# Designing a minibinder for a Pseudonocardia acyl dehydratase

The target is an acyl dehydratase from Pseudonocardia.

Target sequence: MEHTLYADEVTAGMPVPVFALPLTPQRLVMEAASNRDFAPIHHDAEFARQTGAPTMYANTMLVQAMFDATLRQWMGLGGRLRMLDISMRSFSCAGEVLACEGRVEQVRTEGAESLADVELWATAGGRRSVTGRATVVLPRDRPGRPG

Starting binder: SDSDDKLEASIAAAVAAAKTGKGGKGKVKYSKKQVKFIETLADKLLKALKSGDSSLERKKEIVQEAKKKSGLSHIPSPNAEDDPLMLLQYNIFQ

All structures and outcomes here are computed, with each swap judged at a predicted interface and nothing measured.

## The binder's loop and helix 4

Problem: What do the loop swaps I75Y and E81D do to the starting design, our first parent?

Solution: Together they are expected to hurt badly. In the parent, Ile75 packs against target Gln50 and Glu81 against target Arg128. One grows and the other shortens, and with no reliable pose for the mutant, neither can be singled out.

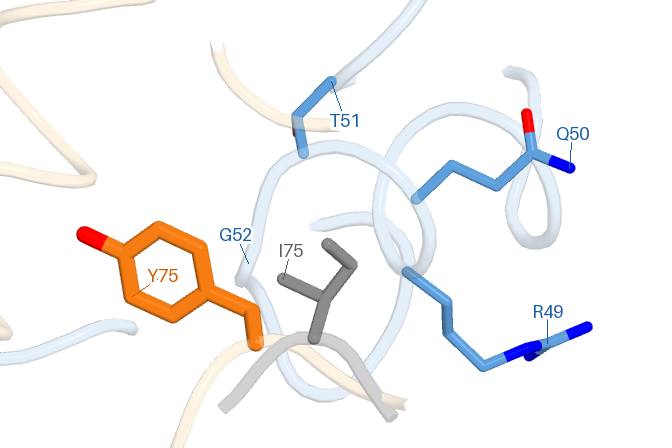
I75Y overlaid on the parent's pose near target Gln50 and Thr51, with the old side chain gray, the new one orange and the target blue. In every panel, a dashed line is a polar contact in that particular model; the description keeps to bonds found in a majority of the models.

Problem: How does helix 4 take M86L with F93W?

Solution: The prediction is that they hurt greatly. Met86 rests on target Ser90 and Phe91, and Phe93 on target Ile41 and Thr51. Added branching or bulk might disrupt that fit, but the mutant's placement is uncertain.

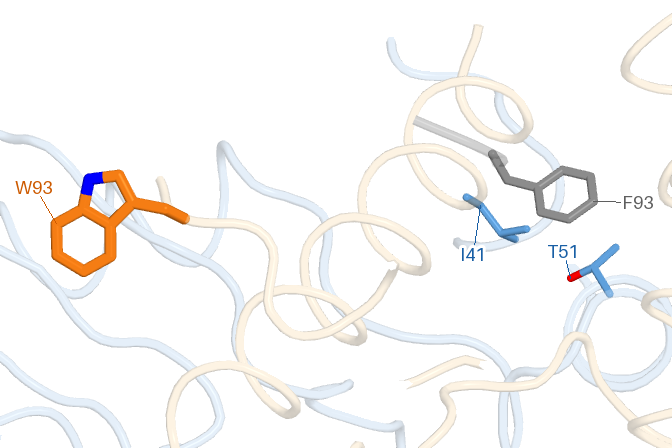
F93W overlaid on the parent's pose, with target Ile41 and Thr51.

Problem: What about S77F in the loop?

Solution: This swap should hurt a lot. Ser77 only grazes target Gly52, Ala53 and Pro54. The mutant finds no dependable pose, perhaps because a ring needs more room than this spot offers.

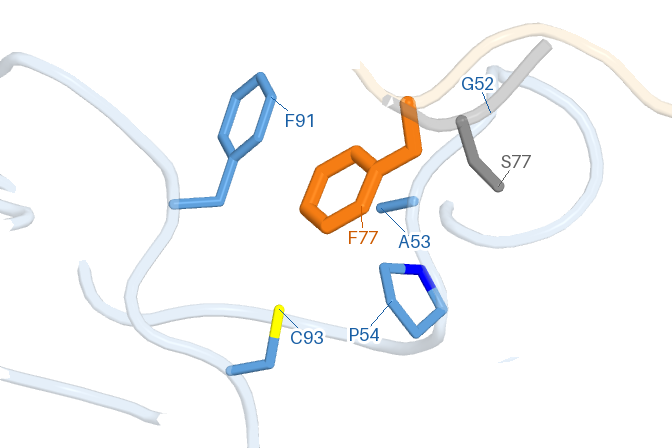
S77F with target Gly52, Ala53 and Pro54.

Problem: What happens with D82R in the loop and Q94N at the chain's end?

Solution: The pair is expected to hurt. Asp82 makes a salt bridge and a backbone hydrogen bond with target Arg89, while Gln94 brushes target Ile41, Tyr57 and Thr60. Charge reversal is a plausible cause, though the swaps come together and the pose is unresolved.

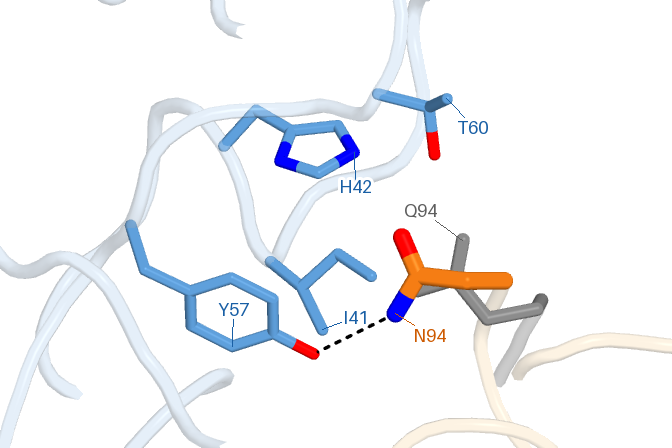
Q94N with target Ile41, Tyr57 and Thr60.

Problem: How does F93M fare in helix 4?

Solution: It is expected to help, and the mutant becomes the parent. Met93 packs against target Ile41 and Thr51 just as Phe93 does, so the contacts don't explain the gain. A flexible hydrophobic chain may settle there more easily than a rigid ring.

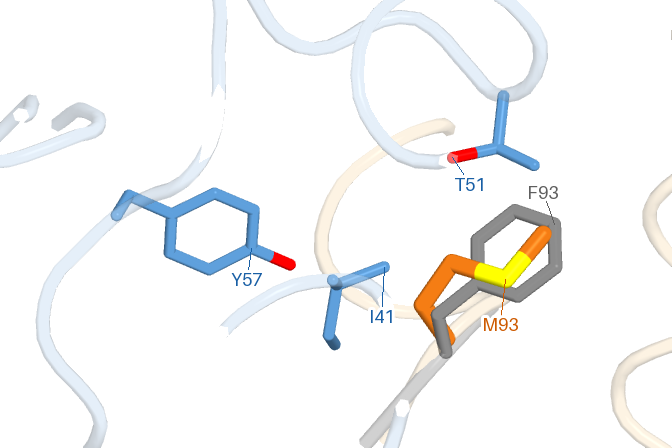
F93M with target Ile41, Thr51 and Tyr57.

## Around target Arg89 and Arg128

Problem: With Met93 in place, what does E81Y do to the loop?

Solution: Expect it to hurt severely. Glu81 only skims target Arg128 in this parent, but its negative charge may still suit the nearby arginines. Tyrosine removes that charge and adds bulk, and no convincing pose emerges.

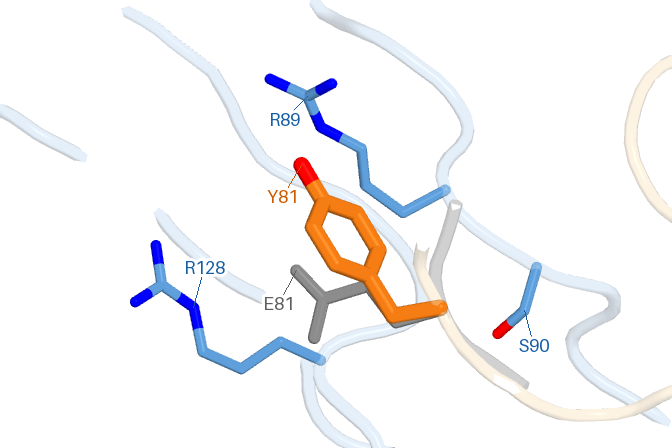
E81Y overlaid on the parent's pose, with target Arg89, Ser90 and Arg128.

Problem: What comes of L87W in helix 4?

Solution: It is predicted to hurt considerably. Leu87 lies against target Arg89. Tryptophan can stack on arginine, but here it may be too large, and the mutant cannot be placed reliably.

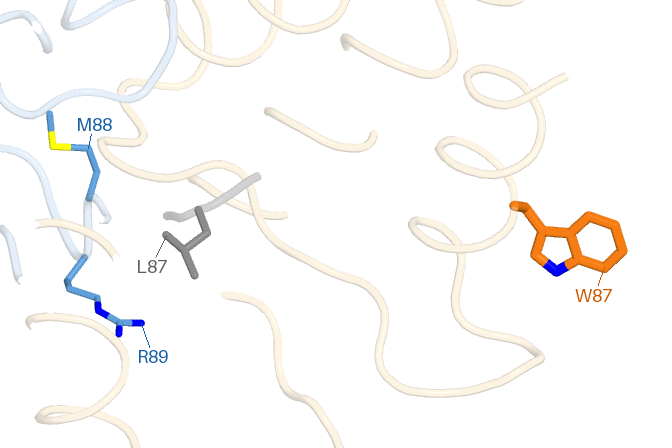
L87W overlaid on the parent's pose, with target Met88 and Arg89.

Problem: How does the loop respond to A80D?

Solution: This mutant is expected to hurt badly too. Ala80 has no lasting contact with the target and the new pose is uncertain, so contacts offer no explanation. Another acid just before Glu81 and Asp82 might disturb the loop's shape.

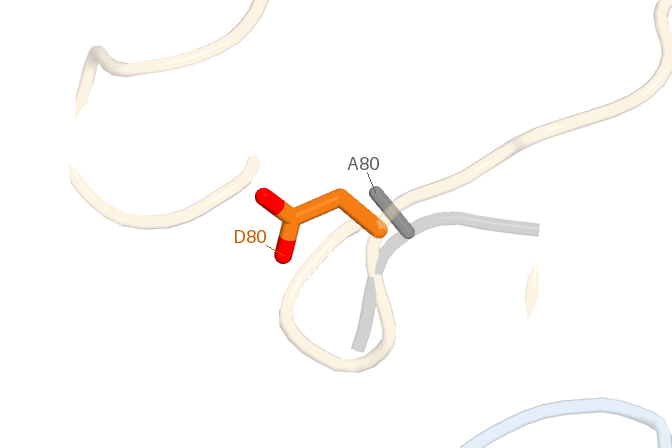
A80D overlaid on the parent's pose, with no target residue close enough to draw.

Problem: And D82S, further along the loop?

Solution: On its own, it should hurt greatly. Serine cannot reproduce Asp82's salt bridge to target Arg89, and the mutant has no trustworthy pose. The charge pair probably helps anchor the loop.

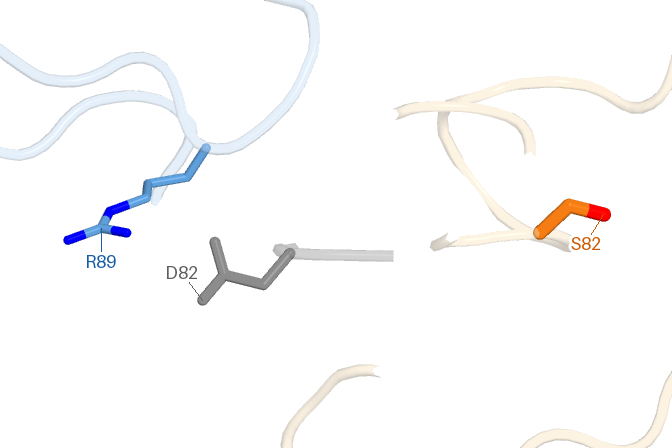
D82S overlaid on the parent's pose, with target Arg89.

Problem: What if the loop takes N79I and D82E?

Solution: Predictions say they hurt a great deal. Asn79, lightly touching target Arg127, loses its polar amide, while the acid paired with target Arg89 gets longer. Either could matter, and the pose is undetermined. Keeping the charge at position 82 is not enough in this combination.

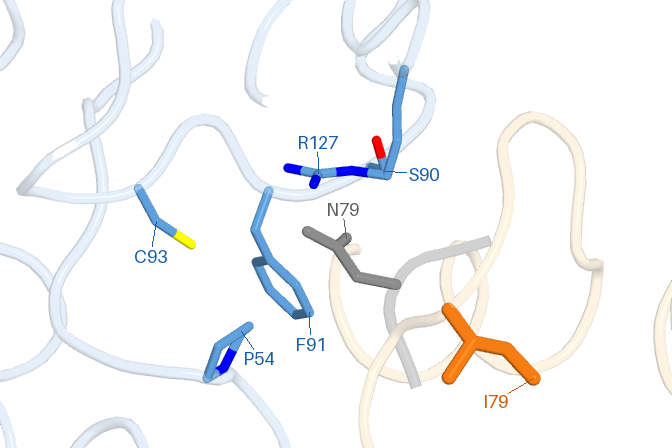
N79I with target Pro54, Phe91 and Arg127.

## The helices and the ends of the interface

Problem: What is the effect of Y90L in helix 4?

Solution: It is expected to hurt. Tyr90 packs against target Tyr57, Met88 and Phe91. Leucine keeps the last two and adds target Arg89 and Ser90, but loses Tyr57, suggesting that the ring's reach is worth more than the new contacts.

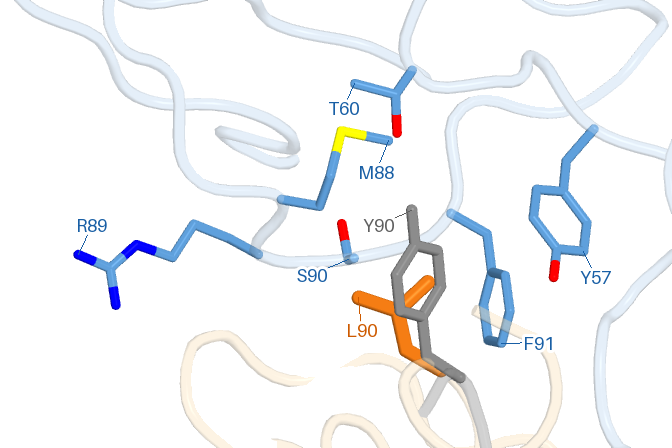
Y90L with target Tyr57, Met88 and Phe91.

Problem: How do K60F in helix 3 and E81D in the loop work together?

Solution: They are likely to hurt heavily. Lys60 lies along target Phe47, Gln50 and Thr51 and hydrogen-bonds to Gln50, a bond phenylalanine's side chain cannot make. Shortening Glu81 beside target Arg128 may also contribute. With no clear pose, the cause stays open.

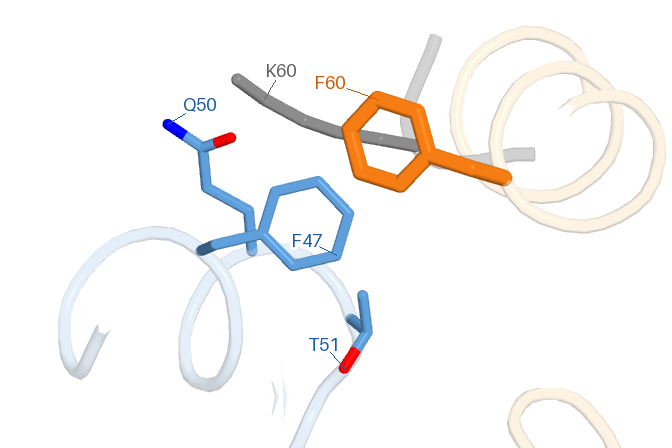
K60F with target Phe47, Gln50 and Thr51.

Problem: What about N79M in the loop plus Q94W at the chain's end?

Solution: This pair is also predicted to hurt badly. Asn79 just reaches target Arg127, and Gln94 grazes target Ile41 and Tyr57. Both amides become larger hydrophobic groups, which may fit poorly, but the mutant's position is too uncertain to tell.

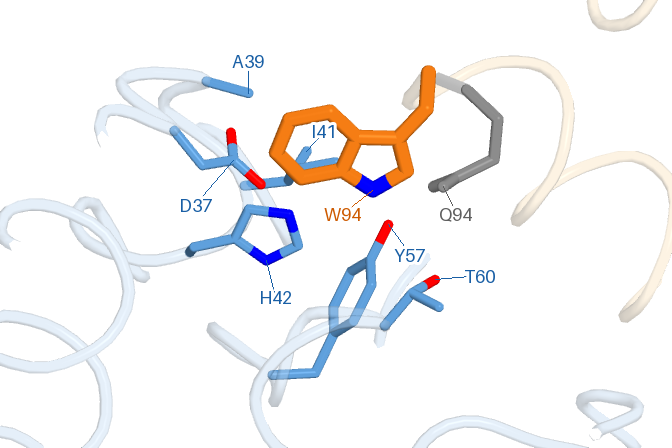
Q94W overlaid on the parent's pose, with target Ile41, Tyr57 and Thr60.

Problem: What does E81A do by itself?

Solution: It should hurt, though less than tyrosine does. Like Glu81, alanine brushes target Arg128, and it also grazes target Arg89. Both replacements lose the negative charge, which may explain their shared cost, with tyrosine's bulk perhaps adding to it.

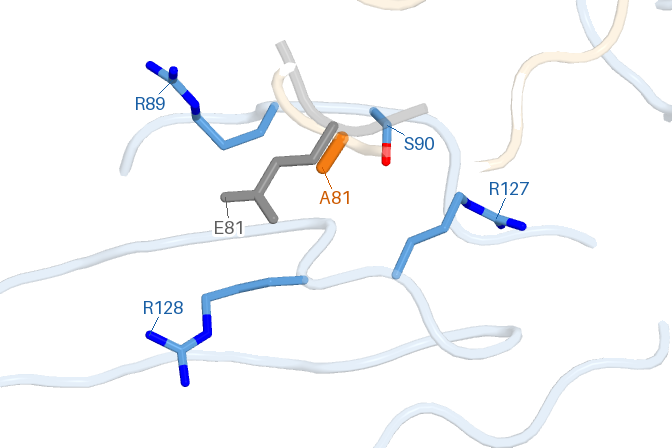
E81A with target Arg89, Arg127 and Arg128.

Problem: Does Q94G change anything?

Solution: Yes, it is expected to hurt. Gln94's faint contacts with target Ile41 and Tyr57 disappear with glycine. Even these may be useful, or glycine may loosen the end of helix 4.

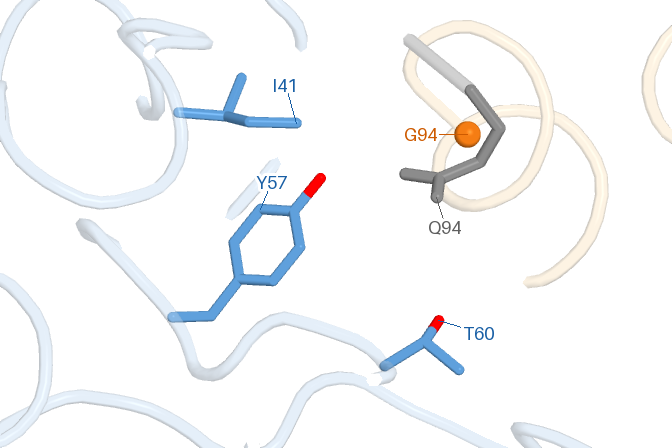
Q94G with target Ile41, Tyr57 and Thr60.

## The loop's path across the target

Problem: What happens with P78V in the loop and L87K in helix 4?

Solution: They are expected to help greatly, making this mutant the parent. Neither proline nor valine at position 78 touches the target steadily. Lys87 trades leucine's packing on target Arg89 for a close approach of like charges, normally a penalty.

Elsewhere, binder Ser77 and Glu81 gain hydrogen bonds to the backbones of target Gly52 and Arg128, respectively, while binder Val63 loses its packing on target Thr51. The loop may be seating itself better, but neither swap can take the credit alone.

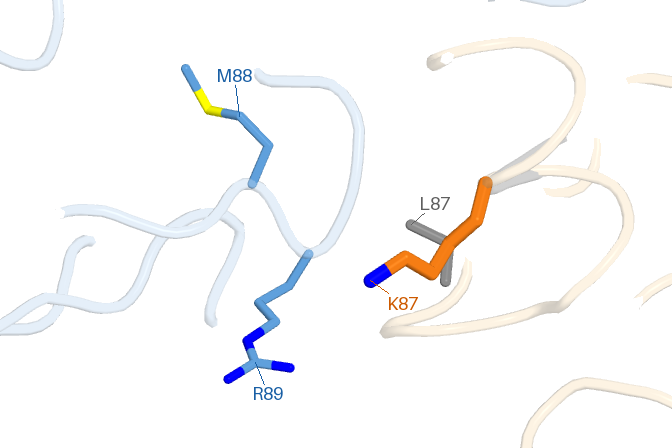
L87K with target Met88 and Arg89.

Problem: How does this parent handle I75Q in the loop?

Solution: The swap is predicted to hurt sharply. Ile75 packs on target Gln50, whereas glutamine only skims target Arg49, Thr51 and Gly52. Binder Lys60 also loses its packing and hydrogen bond with Gln50, and binder Leu56 leaves target Ala39.

New contacts from binder Ser77 to target Pro54 and from Asn79's backbone to target Arg127 don't compensate. Isoleucine seems to support the neighboring helix's contacts as well as its own.

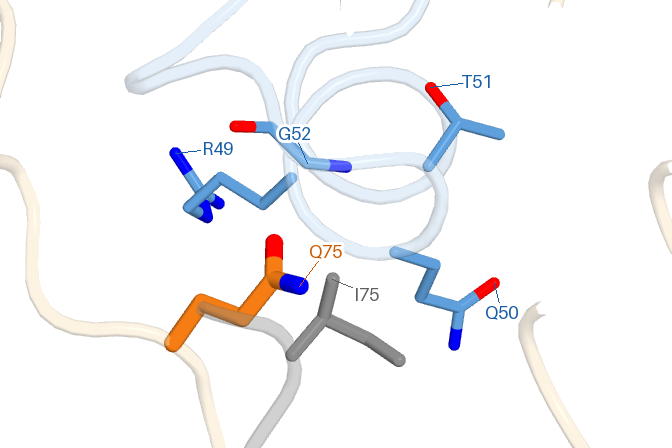
I75Q with target Arg49, Gln50, Thr51 and Gly52.

Problem: What do N79D in the loop and K87L in helix 4 do?

Solution: Expect them to hurt substantially. In this parent, Asn79 packs against target Pro54, Phe91 and Arg127 and hydrogen-bonds to Phe91's backbone. Aspartate, which lacks the amide's hydrogen donor, merely brushes Arg127. Leu87 regains its packing on target Arg89.

Binder Val63, Ile75 and Tyr90 add packing, but Ser77, Glu81 and Asp82 lose their hydrogen bonds to the target's backbone. Those bonds may matter more, although the two swaps' effects cannot be separated. The parent stays.

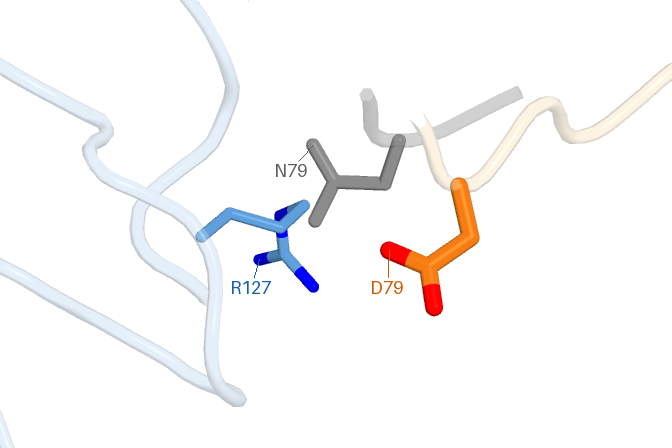
N79D beside target Arg127, with the old binder overlaid on the new pose.

## What the target wants

The best design carries F93M, P78V and L87K. It has a confidently modelled interface and is predicted to be far better than the start.

Final binder: SDSDDKLEASIAAAVAAAKTGKGGKGKVKYSKKQVKFIETLADKLLKALKSGDSSLERKKEIVQEAKKKSGLSHIPSVNAEDDPLMKLQYNIMQ

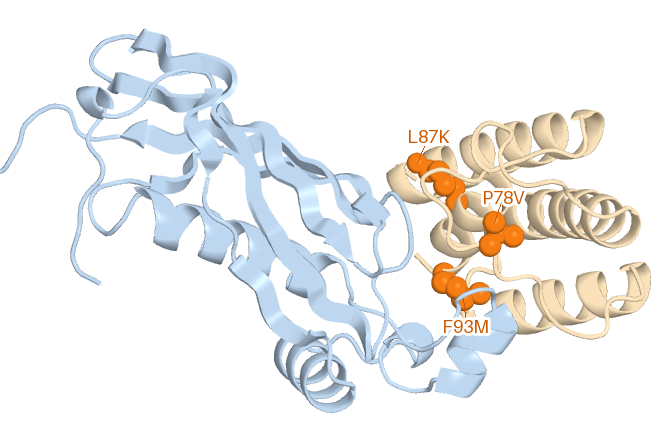
The final complex, with the target pale blue, the binder pale orange and the side chains that differ from the start as orange spheres.

The predictions favor a polar loop that hydrogen-bonds to the target's backbone: small Ser77 at Gly52, Asn79's amide at Phe91, and Glu81 at Arg128. They also favor acidic Asp82 paired with target Arg89. Val78 and Lys87 are supported only as a pair.

On either side of these bonds, the modelled interface relies on packing. Hydrophobic Ile75 and long, hydrogen-bonding Lys60 meet target Gln50. In helix 4, Met86 rests on target Ser90 and Phe91, aromatic Tyr90 reaches target Tyr57, and flexible Met93 covers target Ile41 and Thr51.

The predictions disfavor large rings at binder positions 77, 81 and 87, aspartate at 80, and glutamine at 75. They also argue against removing the acids at 81 and 82 or trimming Tyr90 and Gln94, even where the existing contact looks light.